# A nanobody against a Bacteroidota sorting-domain protein

The target was a secretion system C-terminal sorting domain-containing protein from unclassified Bacteroidota.

Target sequence: MKYKGNILVRQKLIALDVFPNPATTQVSFVLPEHQANTGHQALLRIFDLSGKQMAQIQVRDGKAVWNCGTIKPGLYVYSTALNGQKITGKIVVKQ

Starting nanobody, numbered sequentially along the chain: QVQLVESGGGLVQPGRSLRLSCAASGYTISDSMMAWYRQAPGKQRELVASITSDGDTYYADSVKGRFTISRDNGKNTVYLQMNSLKPEDTAVYYCNVDFGDYWGQGTQVTVSS

A model of the two together, with the target as the first chain:
Amino acid sequence: MKYKGNILVRQKLIALDVFPNPATTQVSFVLPEHQANTGHQALLRIFDLSGKQMAQIQVRDGKAVWNCGTIKPGLYVYSTALNGQKITGKIVVKQ
Amino acid sequence: QVQLVESGGGLVQPGRSLRLSCAASGYTISDSMMAWYRQAPGKQRELVASITSDGDTYYADSVKGRFTISRDNGKNTVYLQMNSLKPEDTAVYYCNVDFGDYWGQGTQVTVSS
Repeated sequence: MKYKGNILVRQKLIALDVFPNPATTQVSFVLPEHQANTGHQALLRIFDLSGKQMAQIQVRDGKAVWNCGTIKPGLYVYSTALNGQKITGKIVVKQ
Repeated sequence: QVQLVESGGGLVQPGRSLRLSCAASGYTISDSMMAWYRQAPGKQRELVASITSDGDTYYADSVKGRFTISRDNGKNTVYLQMNSLKPEDTAVYYCNVDFGDYWGQGTQVTVSS
């Protein structure tokens, strides 16, 4: 929630496209063009469910790529913060 | 500003149950992965359970079938239901967000034989 003057303005959700999911060799994380102001400190982390960090990727020009071709098949979690909004989700890696 | 406050620990006999709570303030957990860790005397902190924002769970083998992680996003709280407690479960239990560097203060669970 943000304030502007005396009016509370609800912050819009940031849409992050994550594909392919399931993935075999790589996963792309892409912001729509109209949300491009979100790039400065966007660091994307990926974990397995046991808490092991698998990757840390800087989002550049609204995009990040995770190379997962050697990663054990299974369920993984990504996390990033864009404009103070935490964005998380799941990735299924398969062979 | 972000606070994670664990509660519900105590001294119990083997075979009994406890329910731990972790209330978050200054941070909305609804889009976050949440986890419980524990640390026994003389041992490294270990992951006990985790839950994704949409409800998928992971459990360490030592607690699988006995412990259940859950979340109530409306109360900004995550829980750990601990059934069939064993002396080996004795530890300080910690709540953590997104496998990050922020931790609560911990709550002591002691299971005495």

All structures and outcomes here were computed, and none was measured at the bench.

## Mutant 1

The nanobody received tyrosine in place of Ser30, leucine in place of Ser32 and glutamate in place of Asp56. Ser30 had no steady contact, Ser32 grazed target Lys86, and Asp56 lay against target Leu75 and formed a salt bridge with Lys90. The mutant ranked lower than the baseline, the starting design. No reliable pose emerged to explain why.

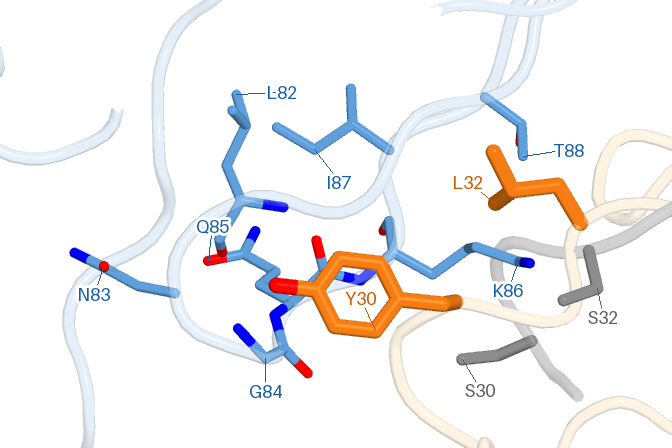
Ser30 to tyrosine and Ser32 to leucine on the earlier pose near target Lys86 and Thr88, with old side chains gray, new ones orange and the target blue. Dashes in these pictures mark polar contacts in a single prediction; only those that persist from model to model count as bonds in the text.

## Mutant 2

Alanine went in place of Ser32, glutamate in place of Ser53 and asparagine in place of Tyr58. The serines only brushed target Lys86 and Thr88, whereas Tyr58, in CDR2, rested on target Leu49 and Ser50. Predicted affinity decreased. The pose was uncertain, but a small amide would probably cover that loop poorly.

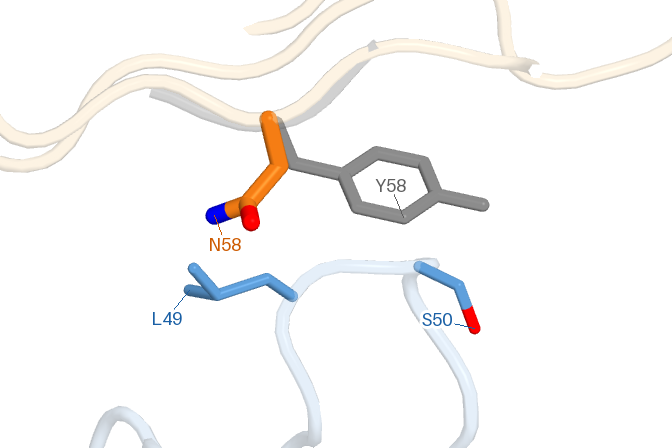
Tyr58 to asparagine, overlaid on the earlier pose by target Leu49 and Ser50.

## Mutant 3

CDR2 took serine in place of Thr52, glutamate in place of Asp54 and lysine in place of Tyr58. These had respectively skimmed target Leu49 and Val77, paired with Lys90, and covered the Leu49 loop. The mutant was inferior by the score and could not be placed reliably. A charge beside Leu49 may have been unwelcome.

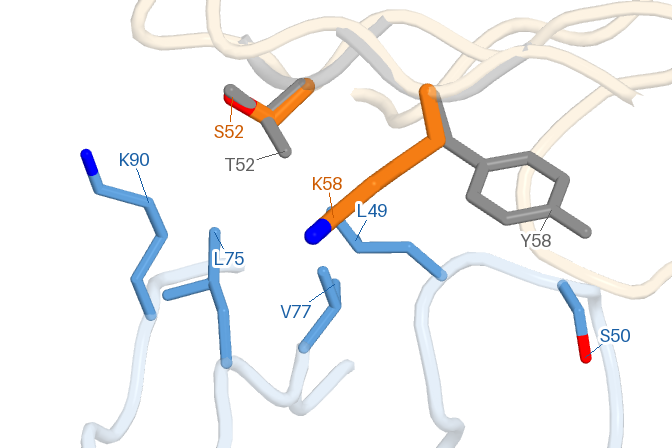
Tyr58 to lysine and Thr52 to serine on the earlier pose, near target Leu49, Ser50 and Val77.

## Mutant 4

This mutant had isoleucine in place of Met33 and aspartate in place of Ser53, marginal neighbors of target Val77 and Thr88. It ranked about level, and the baseline stayed. Ile33 packed against Val77, Asp53 found no steady partner, and nanobody Phe99 lost touch with target Ser50, so gains and losses perhaps cancelled.

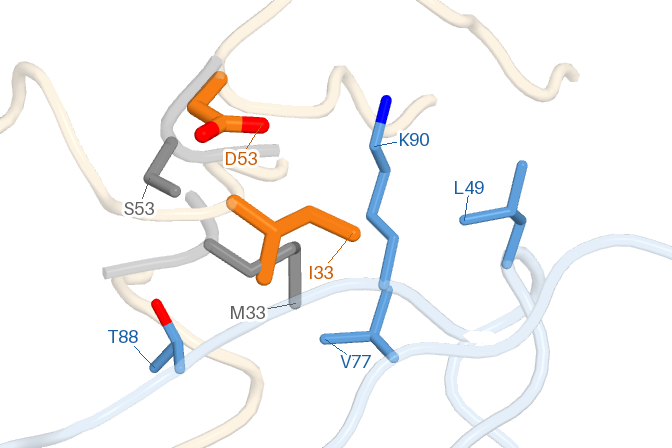
Met33 to isoleucine and Ser53 to aspartate, near target Val77 and Thr88.

## Mutant 5

Phenylalanine in place of Asp54 came with leucine in place of Phe99. Asp54 had paired with target Lys90, and Phe99, in CDR3, had lain across target Phe47 and Leu49 through Gly51. This was a poorer predicted binder, with an unresolved pose. Losing either the charge pair or the ring could account for it.

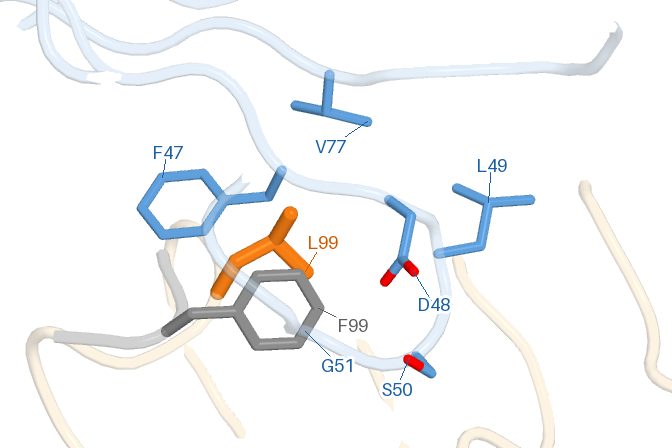
Phe99 to leucine, beside target Phe47 through Gly51.

## Mutant 6

Glutamine stood in place of Asp54, the partner of target Lys90, and methionine in place of Tyr58, which covered the target's Leu49 loop. The changes were predicted to diminish binding. No dependable pose was found, though a neutral amide and a flexible chain were plausibly weak substitutes for a carboxylate and a ring.

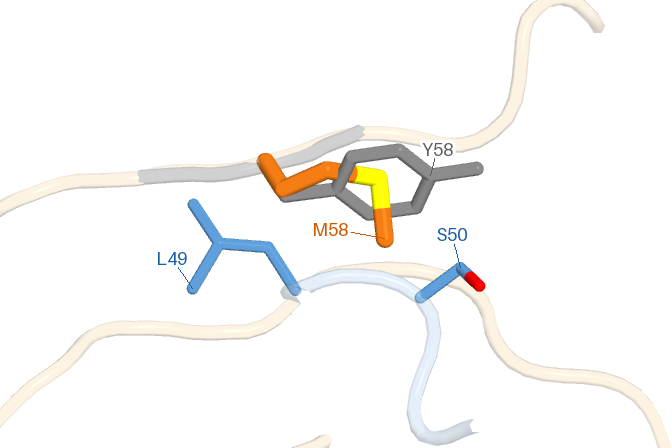
Tyr58 to methionine, overlaid on the earlier pose by target Leu49 and Ser50.

## Mutant 7

The changes were tryptophan in place of Met33, a CDR1 residue just reaching target Val77, and glutamate in place of Asp56, which met target Leu75 and Lys90. The mutant ranked far higher and became the baseline.

Trp33 hydrogen-bonded to the target's Leu49 backbone and packed against Gly51. Glu56 kept Leu75 but lost the salt bridge. Nanobody Phe99 traded target Leu49 and Ser50 for Val77, and Asp101 paired with target Lys86. An indole, offering both a flat face and a donor, probably suited this loop, although neither change was tested alone.

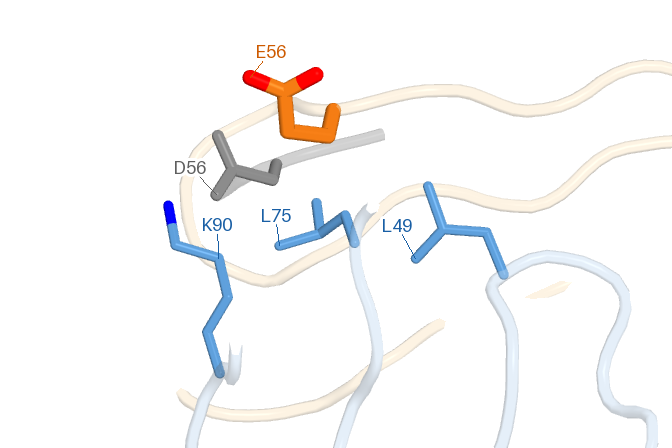
Asp56 to glutamate, with target Leu49, Leu75 and Lys90.

## Mutant 8

Valine was put in place of Ile29, which had no steady contact, and phenylalanine in place of Tyr58, on target Leu49 and Ser50. Predicted affinity increased, and both changes were carried forward. Val29 remained off the interface and Phe58 kept the same partners. The tyrosine hydroxyl was apparently dispensable, but these contacts did not explain the gain.

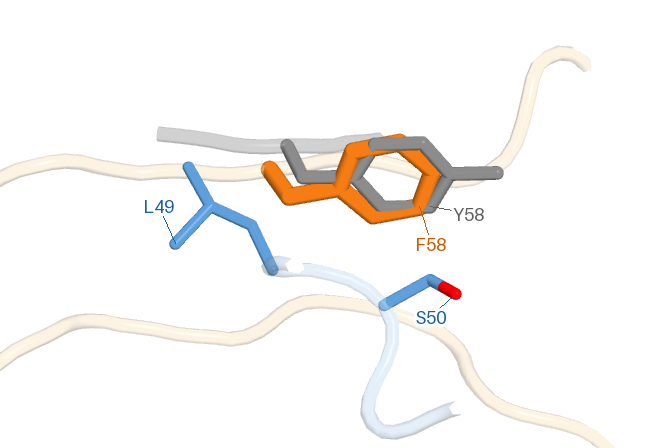
Tyr58 to phenylalanine, against target Leu49 and Ser50.

## Mutant 9

Lysine went in place of both Tyr27 and Glu56, and leucine in place of Phe58. In the current baseline, Tyr27 hydrogen-bonded to target Lys86, Glu56 touched Leu75 and now bridged to Lys90, and Phe58 covered the Leu49 loop. The mutant was far inferior by the score, with no trustworthy pose. Lysines facing lysines may have repelled.

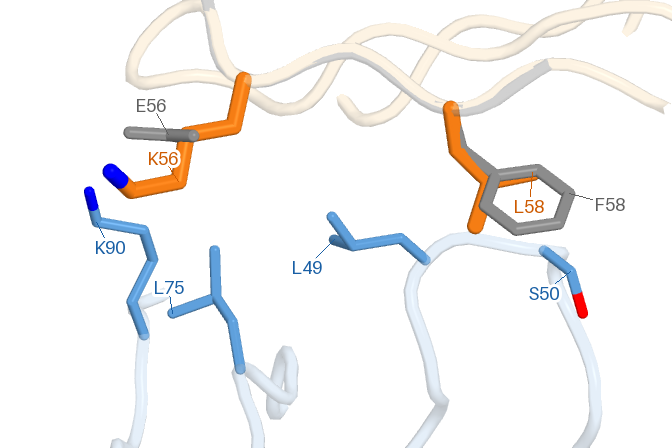
Phe58 to leucine and Glu56 to lysine on the earlier pose, near target Leu49, Leu75 and Lys90.

## Mutant 10

CDR1 received tyrosine in place of Ser30, isoleucine in place of Asp31 and leucine in place of Ser32. Neither serine had a steady partner, while Asp31 paired with target Lys12 and made a backbone hydrogen bond to Thr88. This better predicted binder became the baseline.

The pose shifted. Leu32 settled onto target Val77, Thr88, Gly89 and Lys90, Tyr30 grazed Thr88, and Ile31 made no steady contact. Nanobody Asp98 exchanged its salt bridge to target Lys86 for a backbone hydrogen bond, Tyr27 let go of Lys86, and Asp101 lost a bridge to target Arg45. Nonpolar packing on the strands probably outweighed these losses. Mutant 1 had also carried Tyr30 and Leu32, so any benefit seemed to depend on their surroundings.

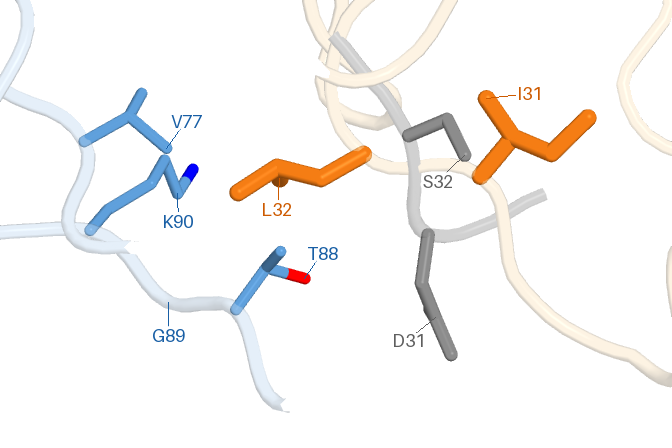
Ser32 to leucine and Asp31 to isoleucine near target Val77 and Thr88 through Lys90, with the old nanobody laid onto the new pose.

## Mutant 11

In CDR3, serine went in place of Asp98, the backbone-bonded partner of target Lys86, and valine in place of Phe99, which sat on target Phe47, Gly51 and Val77. Predicted affinity decreased sharply. The pose was unreliable, but valine was probably too short to span that patch.

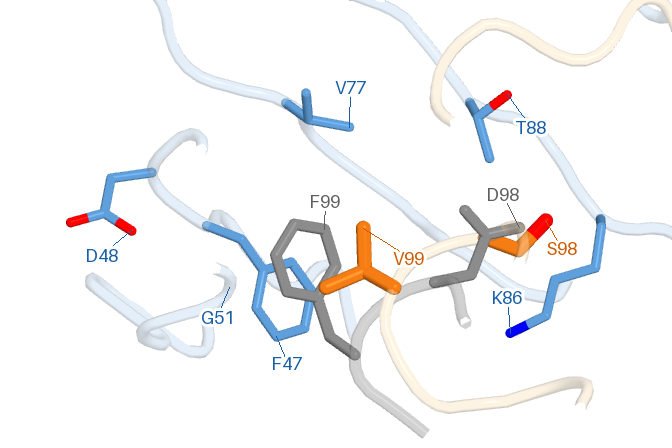
Phe99 to valine and Asp98 to serine, near target Phe47, Val77 and Lys86.

## Mutant 12

This mutant carried tryptophan in place of the nanobody's Ser50, hydrogen-bonded to the target's Leu49 backbone, and methionine in place of Glu56, by target Leu75 and Lys90. It ranked far lower and had no convincing pose. The indole may have crowded the loop, and methionine could not form a salt bridge.

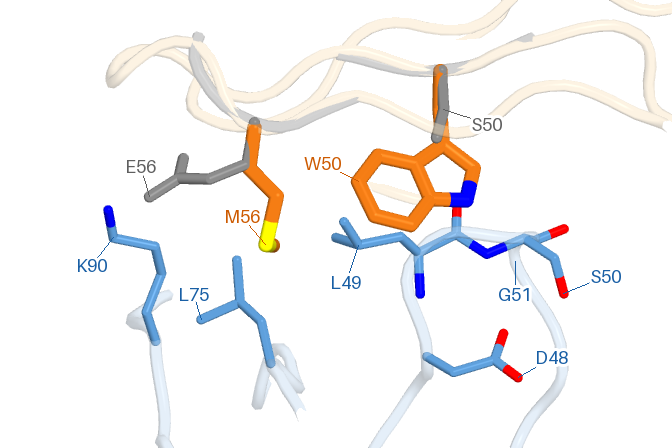
Nanobody Glu56 to methionine and Ser50 to tryptophan on the earlier pose, near target Leu49 and Lys90.

## Mutant 13

Tryptophan went in place of Leu32, proline in place of Asp98 and glutamine in place of Phe99. The originals had respectively packed on the target's strands, bonded to its Lys86 and covered its Phe47 patch. The result was a much poorer predicted binder with an uncertain pose. Excess bulk, a constrained backbone or lost aromatic packing could each have contributed.

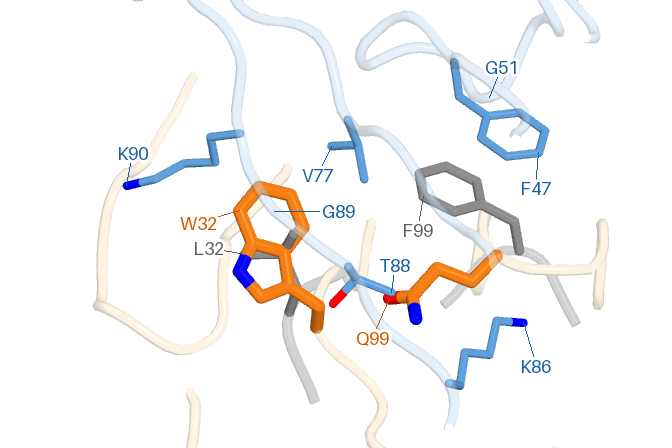
Leu32 to tryptophan and Phe99 to glutamine, near target Phe47, Val77 and Thr88.

## Mutant 14

The nanobody took aspartate in place of Leu32, serine in place of Glu56 and leucine in place of Phe58, which had lain on the target's Val77 patch, Leu75 and Lys90, and the Leu49 loop, respectively. The changes were predicted to diminish binding greatly.

Asp32 paired with target Lys90 and nanobody Ser53 hydrogen-bonded to it, while Asp54 lost its bridge and merely packed there. Ser56 only skimmed target Leu49 and Leu75, and Leu58 kept its partners. The new polar contacts apparently could not repay the lost packing and bridges.

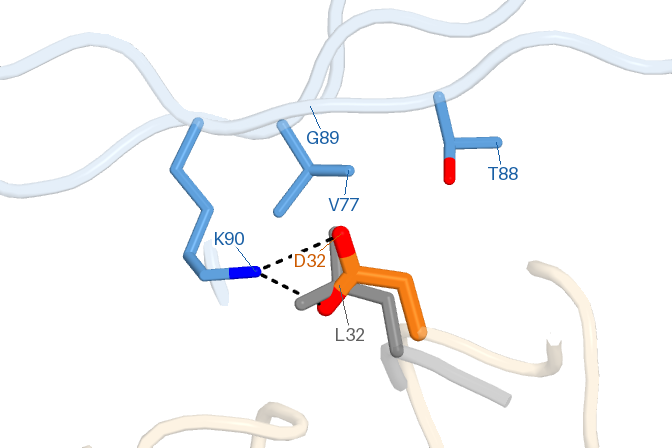
Leu32 to aspartate, by target Val77, Thr88, Gly89 and Lys90.

## Mutant 15

Glycine was placed instead of Thr52, which brushed target Leu49 and Leu75, and glutamine in place of Asp98, backbone-bonded to target Lys86. The mutant ranked far lower and lacked a reliable pose. Such modest contacts did not explain the drop, though glycine may have loosened CDR2.

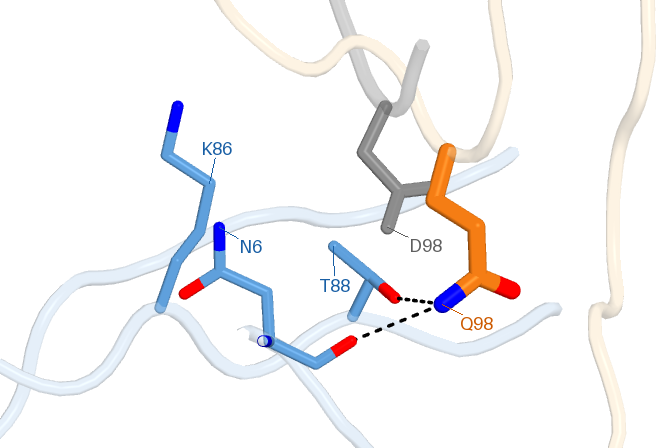
Asp98 to glutamine, near target Asn6, Lys86 and Thr88.

## Mutant 16

Alanine in place of the nanobody's Ser50 accompanied leucine in place of Phe58, both at the target's Leu49 loop. Predicted affinity decreased. Ala50 lost the serine's hydrogen bond to the loop backbone and only grazed Leu49, while Leu58 still packed there. The missing hydroxyl, the missing ring or both were probably responsible.

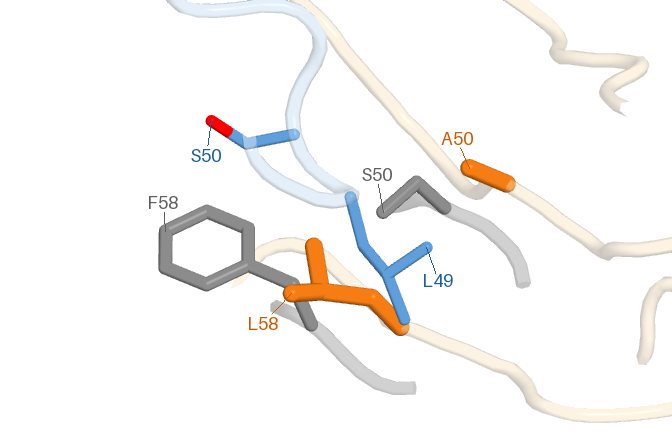
Nanobody Phe58 to leucine and Ser50 to alanine, against target Leu49 and Ser50.

## Mutant 17

Valine stood in place of Leu32, tyrosine in place of Phe58 and leucine in place of Asp98, residues that had met the target's Val77 patch, Leu49 loop and Lys86, respectively. The mutant was markedly inferior by the score.

Val32 retained target Thr88 and Gly89 but missed Val77 and Lys90, and Tyr58 kept its partners. Leu98 packed on Lys86 without the hydrogen bond. Nanobody Asp101 gained a bridge to Lys86, while Trp33 stopped packing on target Leu49. Thinner packing probably contributed to the loss.

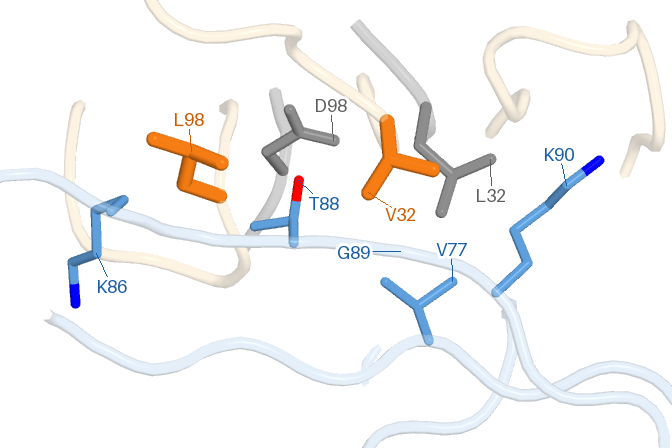
Leu32 to valine and Asp98 to leucine, near target Val77, Lys86 and Thr88.

## Mutant 18

Tryptophan went in place of both Phe58, on target Leu49 and Ser50, and Phe99, on target Phe47, Gly51 and Val77. The mutant ranked far lower, with no credible pose. One or both sites may have lacked room for the larger ring.

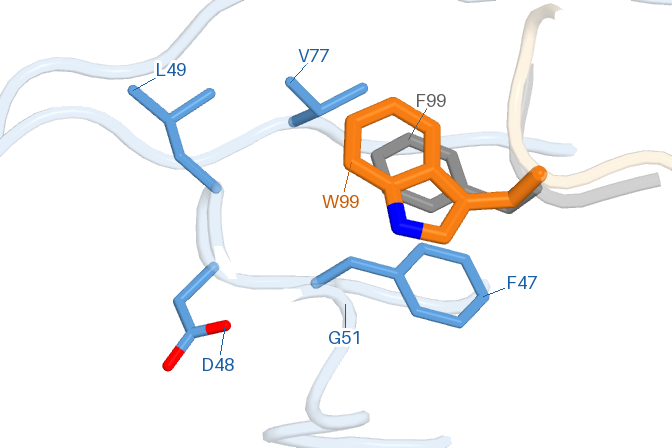
Phe99 to tryptophan, near target Phe47, Gly51 and Val77.

## What this target wants

Mutant 10 was the best design, ranking far above the start with a confidently predicted interface. It carried Val29, Tyr30, Ile31, Leu32, Trp33, Glu56 and Phe58.

Final sequence: QVQLVESGGGLVQPGRSLRLSCAASGYTVYILWMAWYRQAPGKQRELVASITSDGETFYADSVKGRFTISRDNGKNTVYLQMNSLKPEDTAVYYCNVDFGDYWGQGTQVTVSS

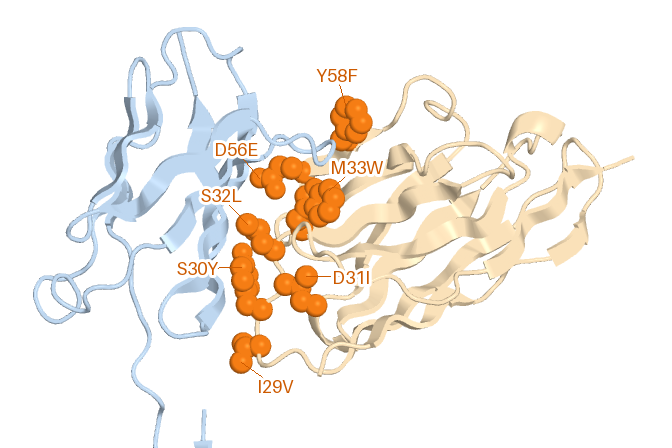
The final complex, with the target pale blue, the nanobody pale orange and the changed side chains as orange spheres.

The predictions favored enclosing the target's Leu49 to Gly51 loop. Nanobody Trp33 and Ser50 hydrogen-bonded to its backbone, while Trp33, Phe58 and framework Leu47 packed against it. On the neighboring strands, they favored phenylalanine at nanobody position 99, over target Phe47 and Val77, and leucine at 32, reaching from Val77 to Lys90. Acidic side chains at 54 and 56 suited target Lys90, and Asp98 held target Lys86 through a backbone hydrogen bond.

They disfavored mutants that removed those acids or Asp98, altered nanobody Ser50, shrank or enlarged the rings at 58 and 99, or exchanged Leu32 for something shorter, bulkier or charged. Because every mutant combined changes, these preferences for individual positions remain inferences.